Interviewer: The target is an HMA domain-containing protein from Bacteroidota, possibly just one domain of it: MKNFELMRTILLAMSILFLSANLRAEKTTISFETNAICGMCIDRIEEACYALQGVKNVDVDLEDKTVSVTFNDAKTSEEAIKMAVADAGYVAGNFAPNPISQESLPGCCGGKQGEKSGCSASEGKN

The starting design is an 87-residue minibinder: PPYFDPNAEYAYFYLRADIDGEIVELRGQARAEGDTLRLYILYEDKDGVARVYTADVDRNNATEDAIAKAFKDVSGIEAEVTFVNAQ

A model of the two together, with the target as the first chain:
Amino acid sequence: MKNFELMRTILLAMSILFLSANLRAEKTTISFETNAICGMCIDRIEEACYALQGVKNVDVDLEDKTVSVTFNDAKTSEEAIKMAVADAGYVAGNFAPNPISQESLPGCCGGKQGEKSGCSASEGKN
Amino acid sequence: PPYFDPNAEYAYFYLRADIDGEIVELRGQARAEGDTLRLYILYEDKDGVARVYTADVDRNNATEDAIAKAFKDVSGIEAEVTFVNAQ
Repeated sequence: MKNFELMRTILLAMSILFLSANLRAEKTTISFETNAICGMCIDRIEEACYALQGVKNVDVDLEDKTVSVTFNDAKTSEEAIKMAVADAGYVAGNFAPNPISQESLPGCCGGKQGEKSGCSASEGKN
Repeated sequence: PPYFDPNAEYAYFYLRADIDGEIVELRGQARAEGDTLRLYILYEDKDGVARVYTADVDRNNATEDAIAKAFKDVSGIEAEVTFVNAQ
């Protein structure tokens, strides 16, 4: 029976398809400015980015106020990622935050811009 | 808000779009750029590929037809669009 020849043909075809997919699927890394100030901001930004297909890695640097995203540019784009972050209520480079989402952000969780004035009693009368 | 305030620096917006008889919602952000209104229109296709199209319209004449034309010019997608108002 010729089932093994058919199987070899199928395996070769699948290998070609796999190679073609790899050649088209490139990782791209972008960075953009944000106004994130706390750890809860990181979680929200990561969630917004990973909701898009093709996002591989997200790094939010609170000191530099920078989001770095590695993604498959055949599935998404820099602008779509930035707009998803903006929709979550954060500045994302040239995109302004969605004001409805921004109002729901935890503004009182003790941001890095005021470490001693955050949620701690650093200025209290102790 | 679903419609532009010509004095606002930016606005989020939603459009109902008829693309080949299929009704979809387009969304994005508009920003004032001098005499133009720059539109960033998010469109996710049926394969899940998400793109933002940048289109410019006259800031003082940002009609549904002007937006549809500008969107077609940058995307190649012919759509009849309608503003979606906040309910």

How does it sit?

Designer: Every structure and effect here comes from computer prediction, not measurement. The binder lays four strands against the target. At one end, its Tyr10, Tyr12, Gln29, Arg31 and Tyr40 meet the target's loop from Asn94 to Asn98. Its Leu42 and Val52 rest on the target helix carrying Ala80 and Met83, and its Arg27 forms a salt bridge with target Asp87. At the other end, binder Val49 and Ala50 meet target Lys75. This design is our first reference, and each step is compared with the best so far.

Interviewer: Do the binder substitutions Tyr10 to Phe, Tyr12 to Arg and Val49 to Leu weaken the interaction?

Designer: Yes, the predicted interaction is far weaker, with no reliable placement of the binder. Tyr12 had hydrogen-bonded to the backbone of target Ala96 and lain against Pro97 and Asn98. Flexible, charged Arg may replace that ring poorly, though the other substitutions could contribute.

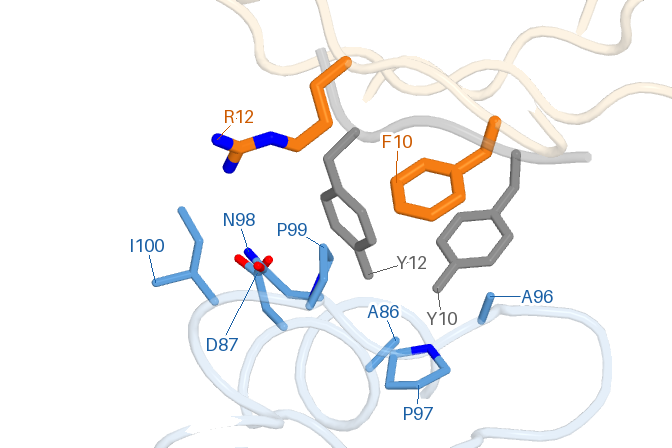
Tyr12 to Arg and Tyr10 to Phe, laid onto the reference pose near target Ala96, Pro97 and Asn98, with old side chains gray, new ones orange and target residues blue. Here and below, any dashes link polar atoms that lie close in one sampled model; the discussion ignores those that don't recur across predictions.

Interviewer: What is the expected outcome of Gly28 to Ala, Gln29 to Asn and Arg31 to Tyr?

Designer: Probably unchanged binding. Asn29 trades target Phe95 and Ala96 for Met83 and a hydrogen bond to Asp87. Tyr31 hydrogen-bonds to the backbone of target Ala96 instead of Asn94, while binder Tyr12 loses its own bond to Ala96. Ala28 makes no steady contact. Gains and losses seem to cancel, so the reference stays.

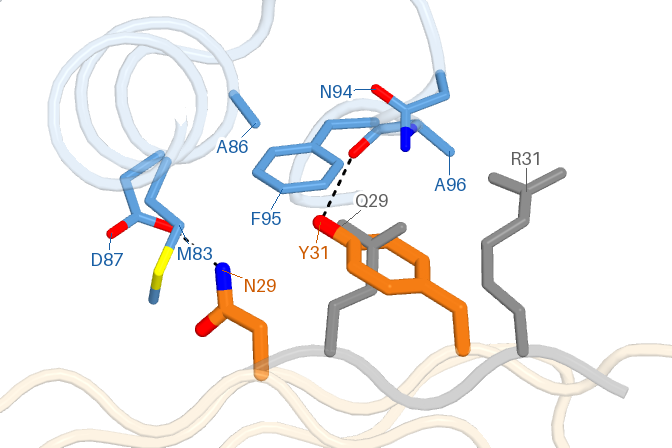
Gln29 to Asn and Arg31 to Tyr, near target Met83, Asp87, Phe95 and Ala96.

Interviewer: Weaker or stronger: the binder with Tyr10 to Trp, Gln29 to Val and Val49 to Met?

Designer: Weaker, by prediction, and its position becomes uncertain. Val29 cannot make Gln's side-chain hydrogen bond to target Ala96, while Trp10 and Met49 add bulk where the old residues met target Ala96 and Lys75. Any of these could be responsible.

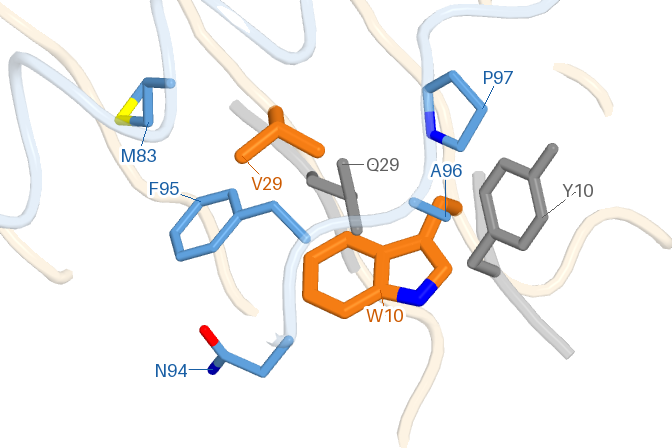
Gln29 to Val and Tyr10 to Trp, near target Met83, Phe95 and Ala96.

Interviewer: Do Asp47 to Asn, Gly48 to Ala and Val52 to Thr weaken the interaction?

Designer: Yes, it is predicted to weaken, and no dependable pose emerges. Binder residues 47 and 48 only grazed the target, but Val52 nestled against its Glu79, Ala80 and Met83. Thr may put a hydroxyl into a largely nonpolar contact, although losing glycine's flexibility could also matter.

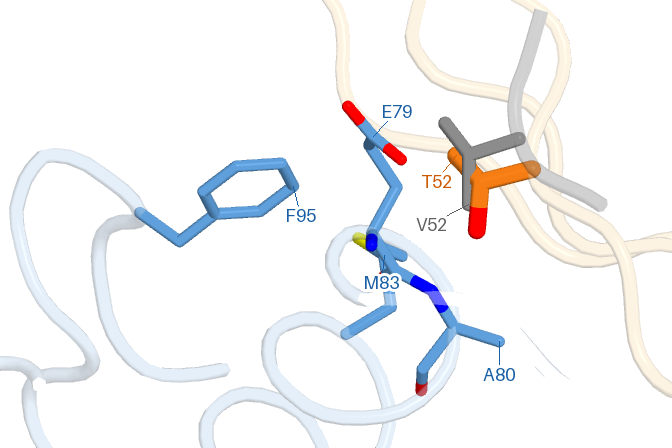
Val52 to Thr, near target Glu79, Ala80 and Met83.

Interviewer: What should we expect from Tyr12 to Gln, Leu42 to His and Gly48 to Tyr?

Designer: Probably greatly diminished binding, without a clear docking position. The binder loses its ring against target Pro97, and polar His replaces the Leu that covered target Ala80 and Met83. A large ring also arrives where Gly48 skimmed the target. Their effects cannot be separated.

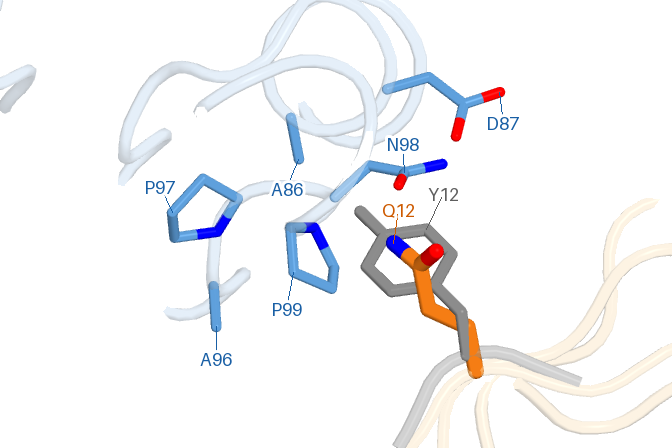
Tyr12 to Gln, laid onto the reference pose near target Ala96, Pro97 and Asn98.

Interviewer: Weaker or stronger with Gln29 to Ile alone?

Designer: Stronger in the prediction, and this becomes the reference. Gln29 touched target Phe95 and hydrogen-bonded to Ala96. Ile gives up that bond but contacts both Met83 and Phe95, greasy side chains that plausibly favor a hydrocarbon partner. Binder Tyr10 now bonds to the backbone of target Ala96, Tyr12 reaches target Ala86, and Asp47 gains a backbone bond to target Lys75.

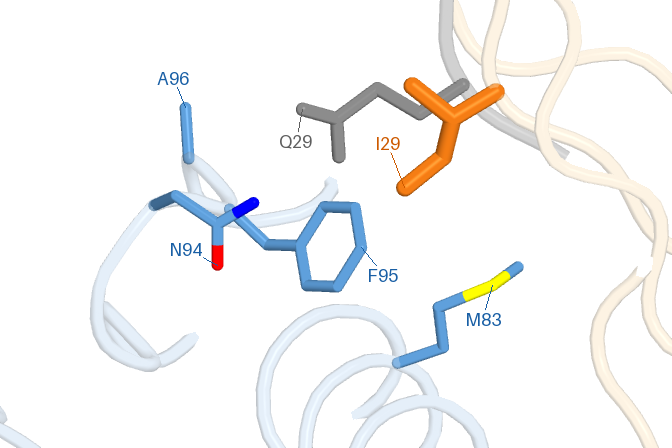
Gln29 to Ile, near target Met83, Phe95 and Ala96.

Interviewer: Does Tyr40 to Val weaken the interaction?

Designer: Yes, drastically, according to the prediction, which no longer settles on a pose. Binder Tyr40 lay against target Phe95, and Val is probably too short to replace that aromatic contact. As the only substitution here, it shows how much the design depends on this position.

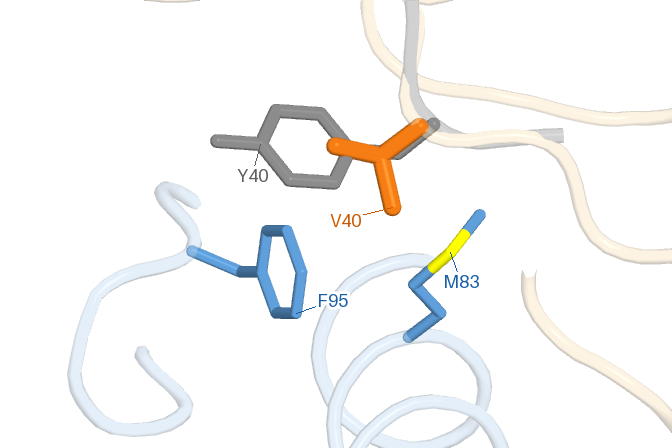
Tyr40 to Val, laid onto the reference pose near target Met83 and Phe95.

Interviewer: What is the expected outcome of Glu44 to Gln, Ala50 to Ser and Glu78 to Asp?

Designer: Probably improved binding, and all three enter the reference. Ser50 keeps the backbone-to-backbone hydrogen bond with target Lys75 and adds contact with Thr76. Gln44 sheds a charge and brushes target Leu52 as well as Gln53, while Asp78 has no steady contact. Binder Tyr40 also gains target Met83. The fit may be snugger, but no one substitution can take the credit.

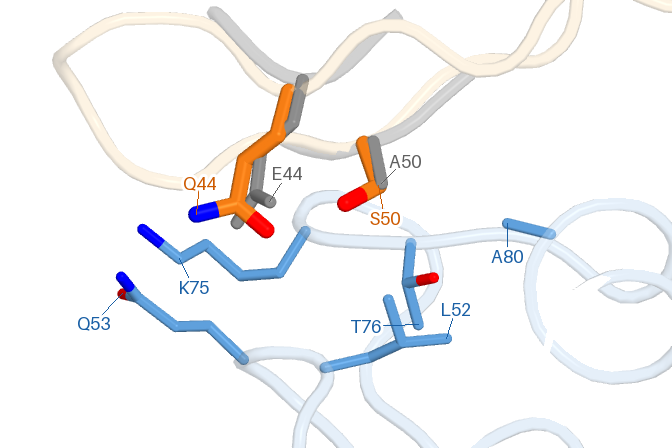
Ala50 to Ser and Glu44 to Gln, near target Leu52, Gln53, Lys75 and Thr76.

Interviewer: Weaker or stronger with Ser50 to Lys?

Designer: Much weaker, as modelled. The pose shifts, and the backbone of Lys50 pairs with target Ala51 instead of Lys75, with contacts on Ala51 and Leu52. Across the interface, binder Tyr12 loses target Ala86 and Asp87, and binder Tyr14 loses a hydrogen bond to Asp87. The long, charged side chain apparently cannot fit where Ser did.

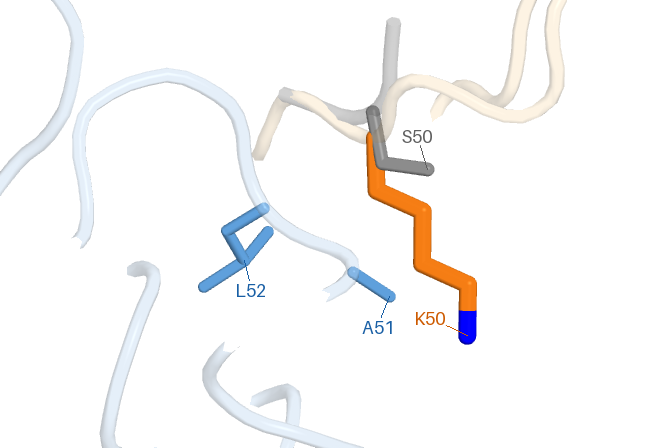
Ser50 to Lys near target Ala51 and Leu52, with the old binder laid onto the new pose.

Interviewer: Do Ser50 to Thr, Arg51 to Lys and Ser75 to Ala in the binder weaken the interaction?

Designer: Yes, predicted binding falls sharply and the placement is unreliable. Of the three, only Ser50 had steady contact with the target, at Lys75 and Thr76. Even Thr's extra methyl may crowd that spot, though the other two could affect the binder's own fold.

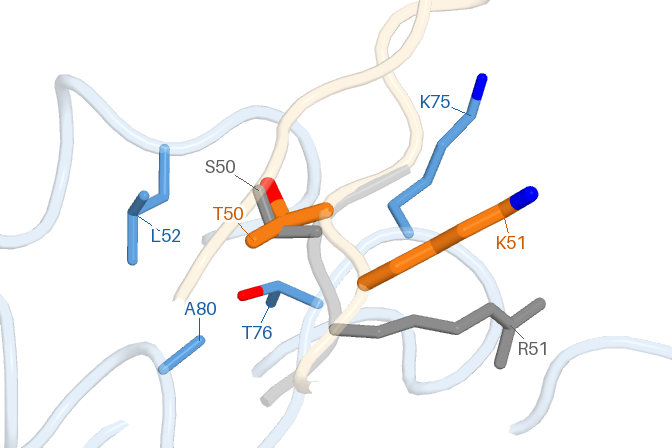
Ser50 to Thr and Arg51 to Lys, near target Lys75 and Thr76.

Interviewer: What is the likely result of Arg31 to Met?

Designer: Probably unchanged binding. Arg's hydrogen bond to the backbone of target Asn94 gives way to nonpolar contact with Phe95. It looks like an even trade, and the reference keeps Arg.

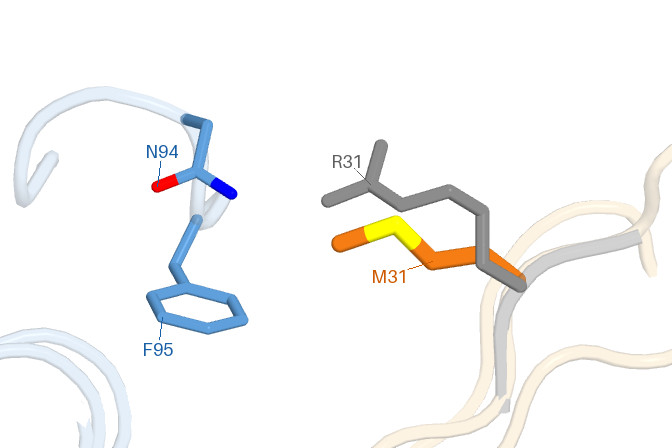
Arg31 to Met, near target Asn94 and Phe95.

Interviewer: Weaker or stronger with Tyr12 to Asp, Arg27 to Gln and Ile29 to Thr?

Designer: Far weaker in the prediction, with no trustworthy pose. Asp12 replaces a broad ring with a negative charge near target Asp87, just as Gln27 removes the salt bridge to it. Thr29 also offers less nonpolar surface to target Met83 and Phe95. All three may hurt.

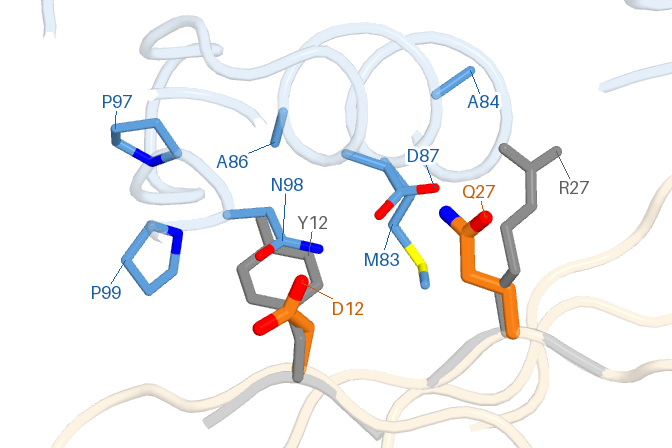
Tyr12 to Asp and Arg27 to Gln, laid onto the reference pose near target Ala86, Asp87 and Pro97.

Interviewer: Does Asp47 to Ala weaken the interaction?

Designer: No, the predicted interaction is essentially unaffected. This binder loop residue bonds to target Lys75 through its backbone, which Ala does equally well. The side chain seems dispensable, and the reference stays.

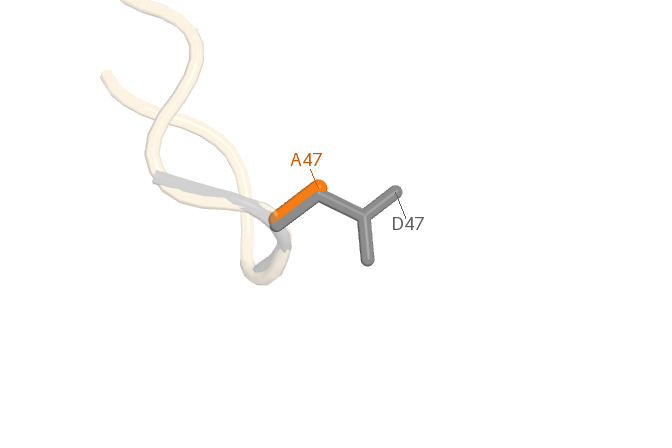
Asp47 to Ala, with no target residue close enough to be drawn.

Interviewer: What is the expected outcome of Tyr10 to Thr?

Designer: Probably about the same binding, so Tyr stays. It touched target Ala96 and hydrogen-bonded to its backbone, whereas Thr hardly reaches it. Those contacts apparently add little.

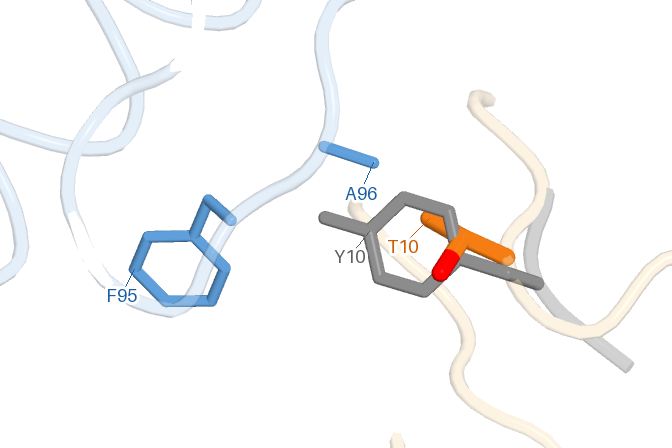
Tyr10 to Thr, near target Phe95 and Ala96.

Interviewer: Weaker or stronger with Arg27 to Tyr, Leu42 to Gln and Ser50 to Phe?

Designer: Predicted to be much weaker, and the binder finds no convincing position. Tyr27 gives up the salt bridge to target Asp87, Gln42 brings a polar group to target Ala80 and Met83, and Phe50 puts a bulky ring by target Thr76. Given the earlier results at position 50, crowding is one suspect.

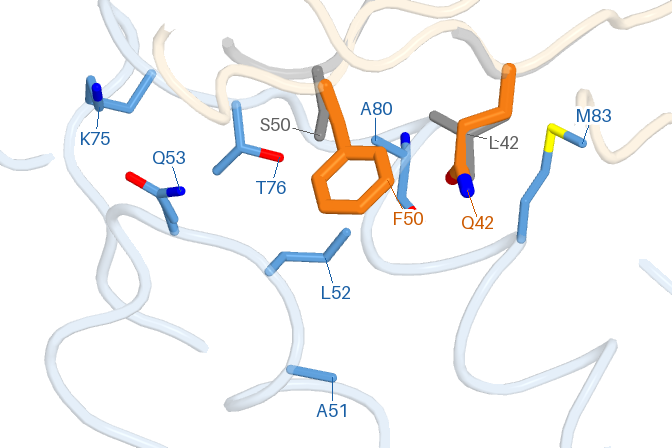
Ser50 to Phe and Leu42 to Gln, laid onto the reference pose near target Lys75, Thr76, Ala80 and Met83.

Interviewer: Do Arg27 to Tyr, Arg31 to Met and Tyr43 to Arg weaken the interaction?

Designer: No, the predicted interaction tightens, and this becomes the reference. In place of the salt bridge, Tyr27 lies against target Met83 and Asp87 and hydrogen-bonds to the backbone of Met83 and Ala84. Met31 touches target Asn94 and Phe95, while Arg43 has no steady contact. Binder Tyr12 gains a bond to the backbone of target Asn98, and binder Gln44 and Val84 settle against target Leu52 and Ile100, though binder Tyr10 and Tyr14 lose hydrogen bonds.

Met31 was neutral alone, so Tyr27 is a plausible contributor, but it is never tested by itself. The previous step's loss now seems more likely to involve positions 42 and 50.

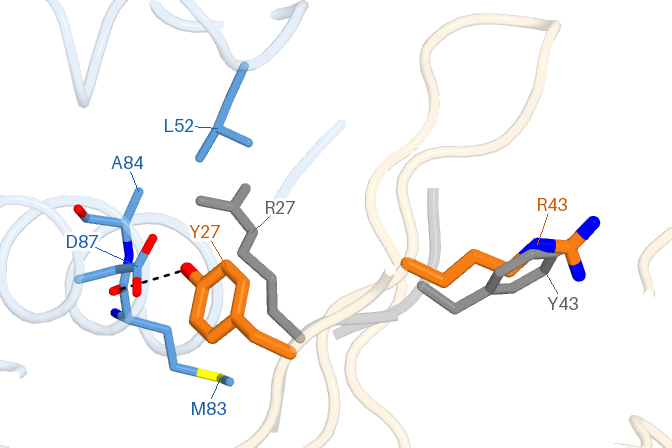
Arg27 to Tyr and Tyr43 to Arg, near target Met83, Ala84 and Asp87.

Interviewer: What should we expect from Tyr10 to Val, Ile29 to Met and Ser50 to Asn?

Designer: Probably greatly diminished binding. Val10 and Met29 keep the same target partners, and Asn50 even adds hydrogen bonds to target Lys75 and Thr76. However, binder Tyr12 loses target Ala86 and its bond to Asn98, and binder Tyr27 loses its bond to target Met83. The binder may be nudged out of place, but the contacts do not fully explain so large a drop.

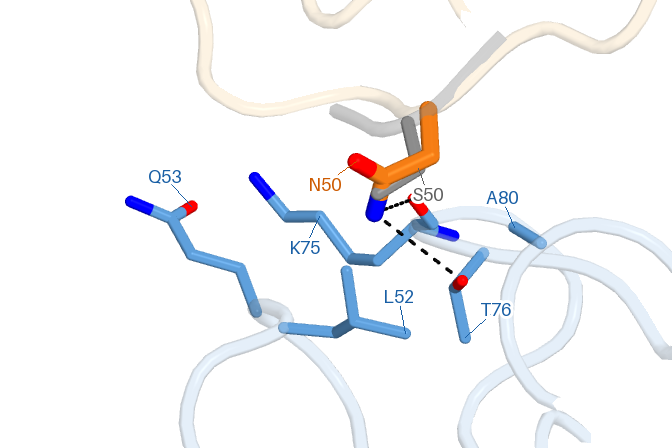
Ser50 to Asn, near target Lys75 and Thr76.

Interviewer: Which design is best overall?

Designer: The one carrying Arg27 to Tyr, Gln29 to Ile, Arg31 to Met, Tyr43 to Arg, Glu44 to Gln, Ala50 to Ser and Glu78 to Asp. It is predicted to bind far better than the start, with a confidently modelled interface.

Its sequence is: PPYFDPNAEYAYFYLRADIDGEIVELYGIAMAEGDTLRLYILRQDKDGVSRVYTADVDRNNATEDAIAKAFKDVSGIDAEVTFVNAQ

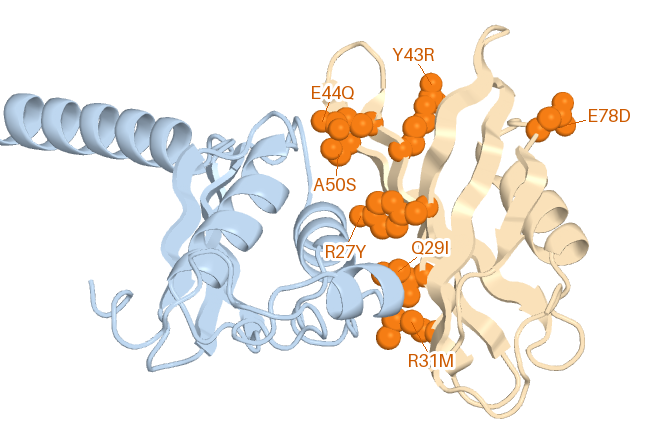
The whole final complex, with the target pale blue, the binder pale orange and side chains that differ from the start as orange spheres.

Interviewer: So what does this target want from a binder?

Designer: The predictions favor nonpolar cover for target Ala80, Met83 and Phe95, supplied by binder Ile29, Tyr40, Leu42 and Val52. Evidence is clearest for Ile29 and Tyr40, each tested alone. They also favor tyrosines at binder positions 12 and 27, combining ring contact with hydrogen bonds to the target's backbone, though that evidence comes from grouped substitutions. Position 50 appears to need a small residue, Ser or Ala, whose backbone pairs with target Lys75. Positions 10, 31 and 47 are more tolerant.

The predictions argue against shrinking Tyr40 or putting anything larger than Ser at position 50. More tentatively, they disfavor replacing Tyr12 or placing polar side chains at positions 42 and 52.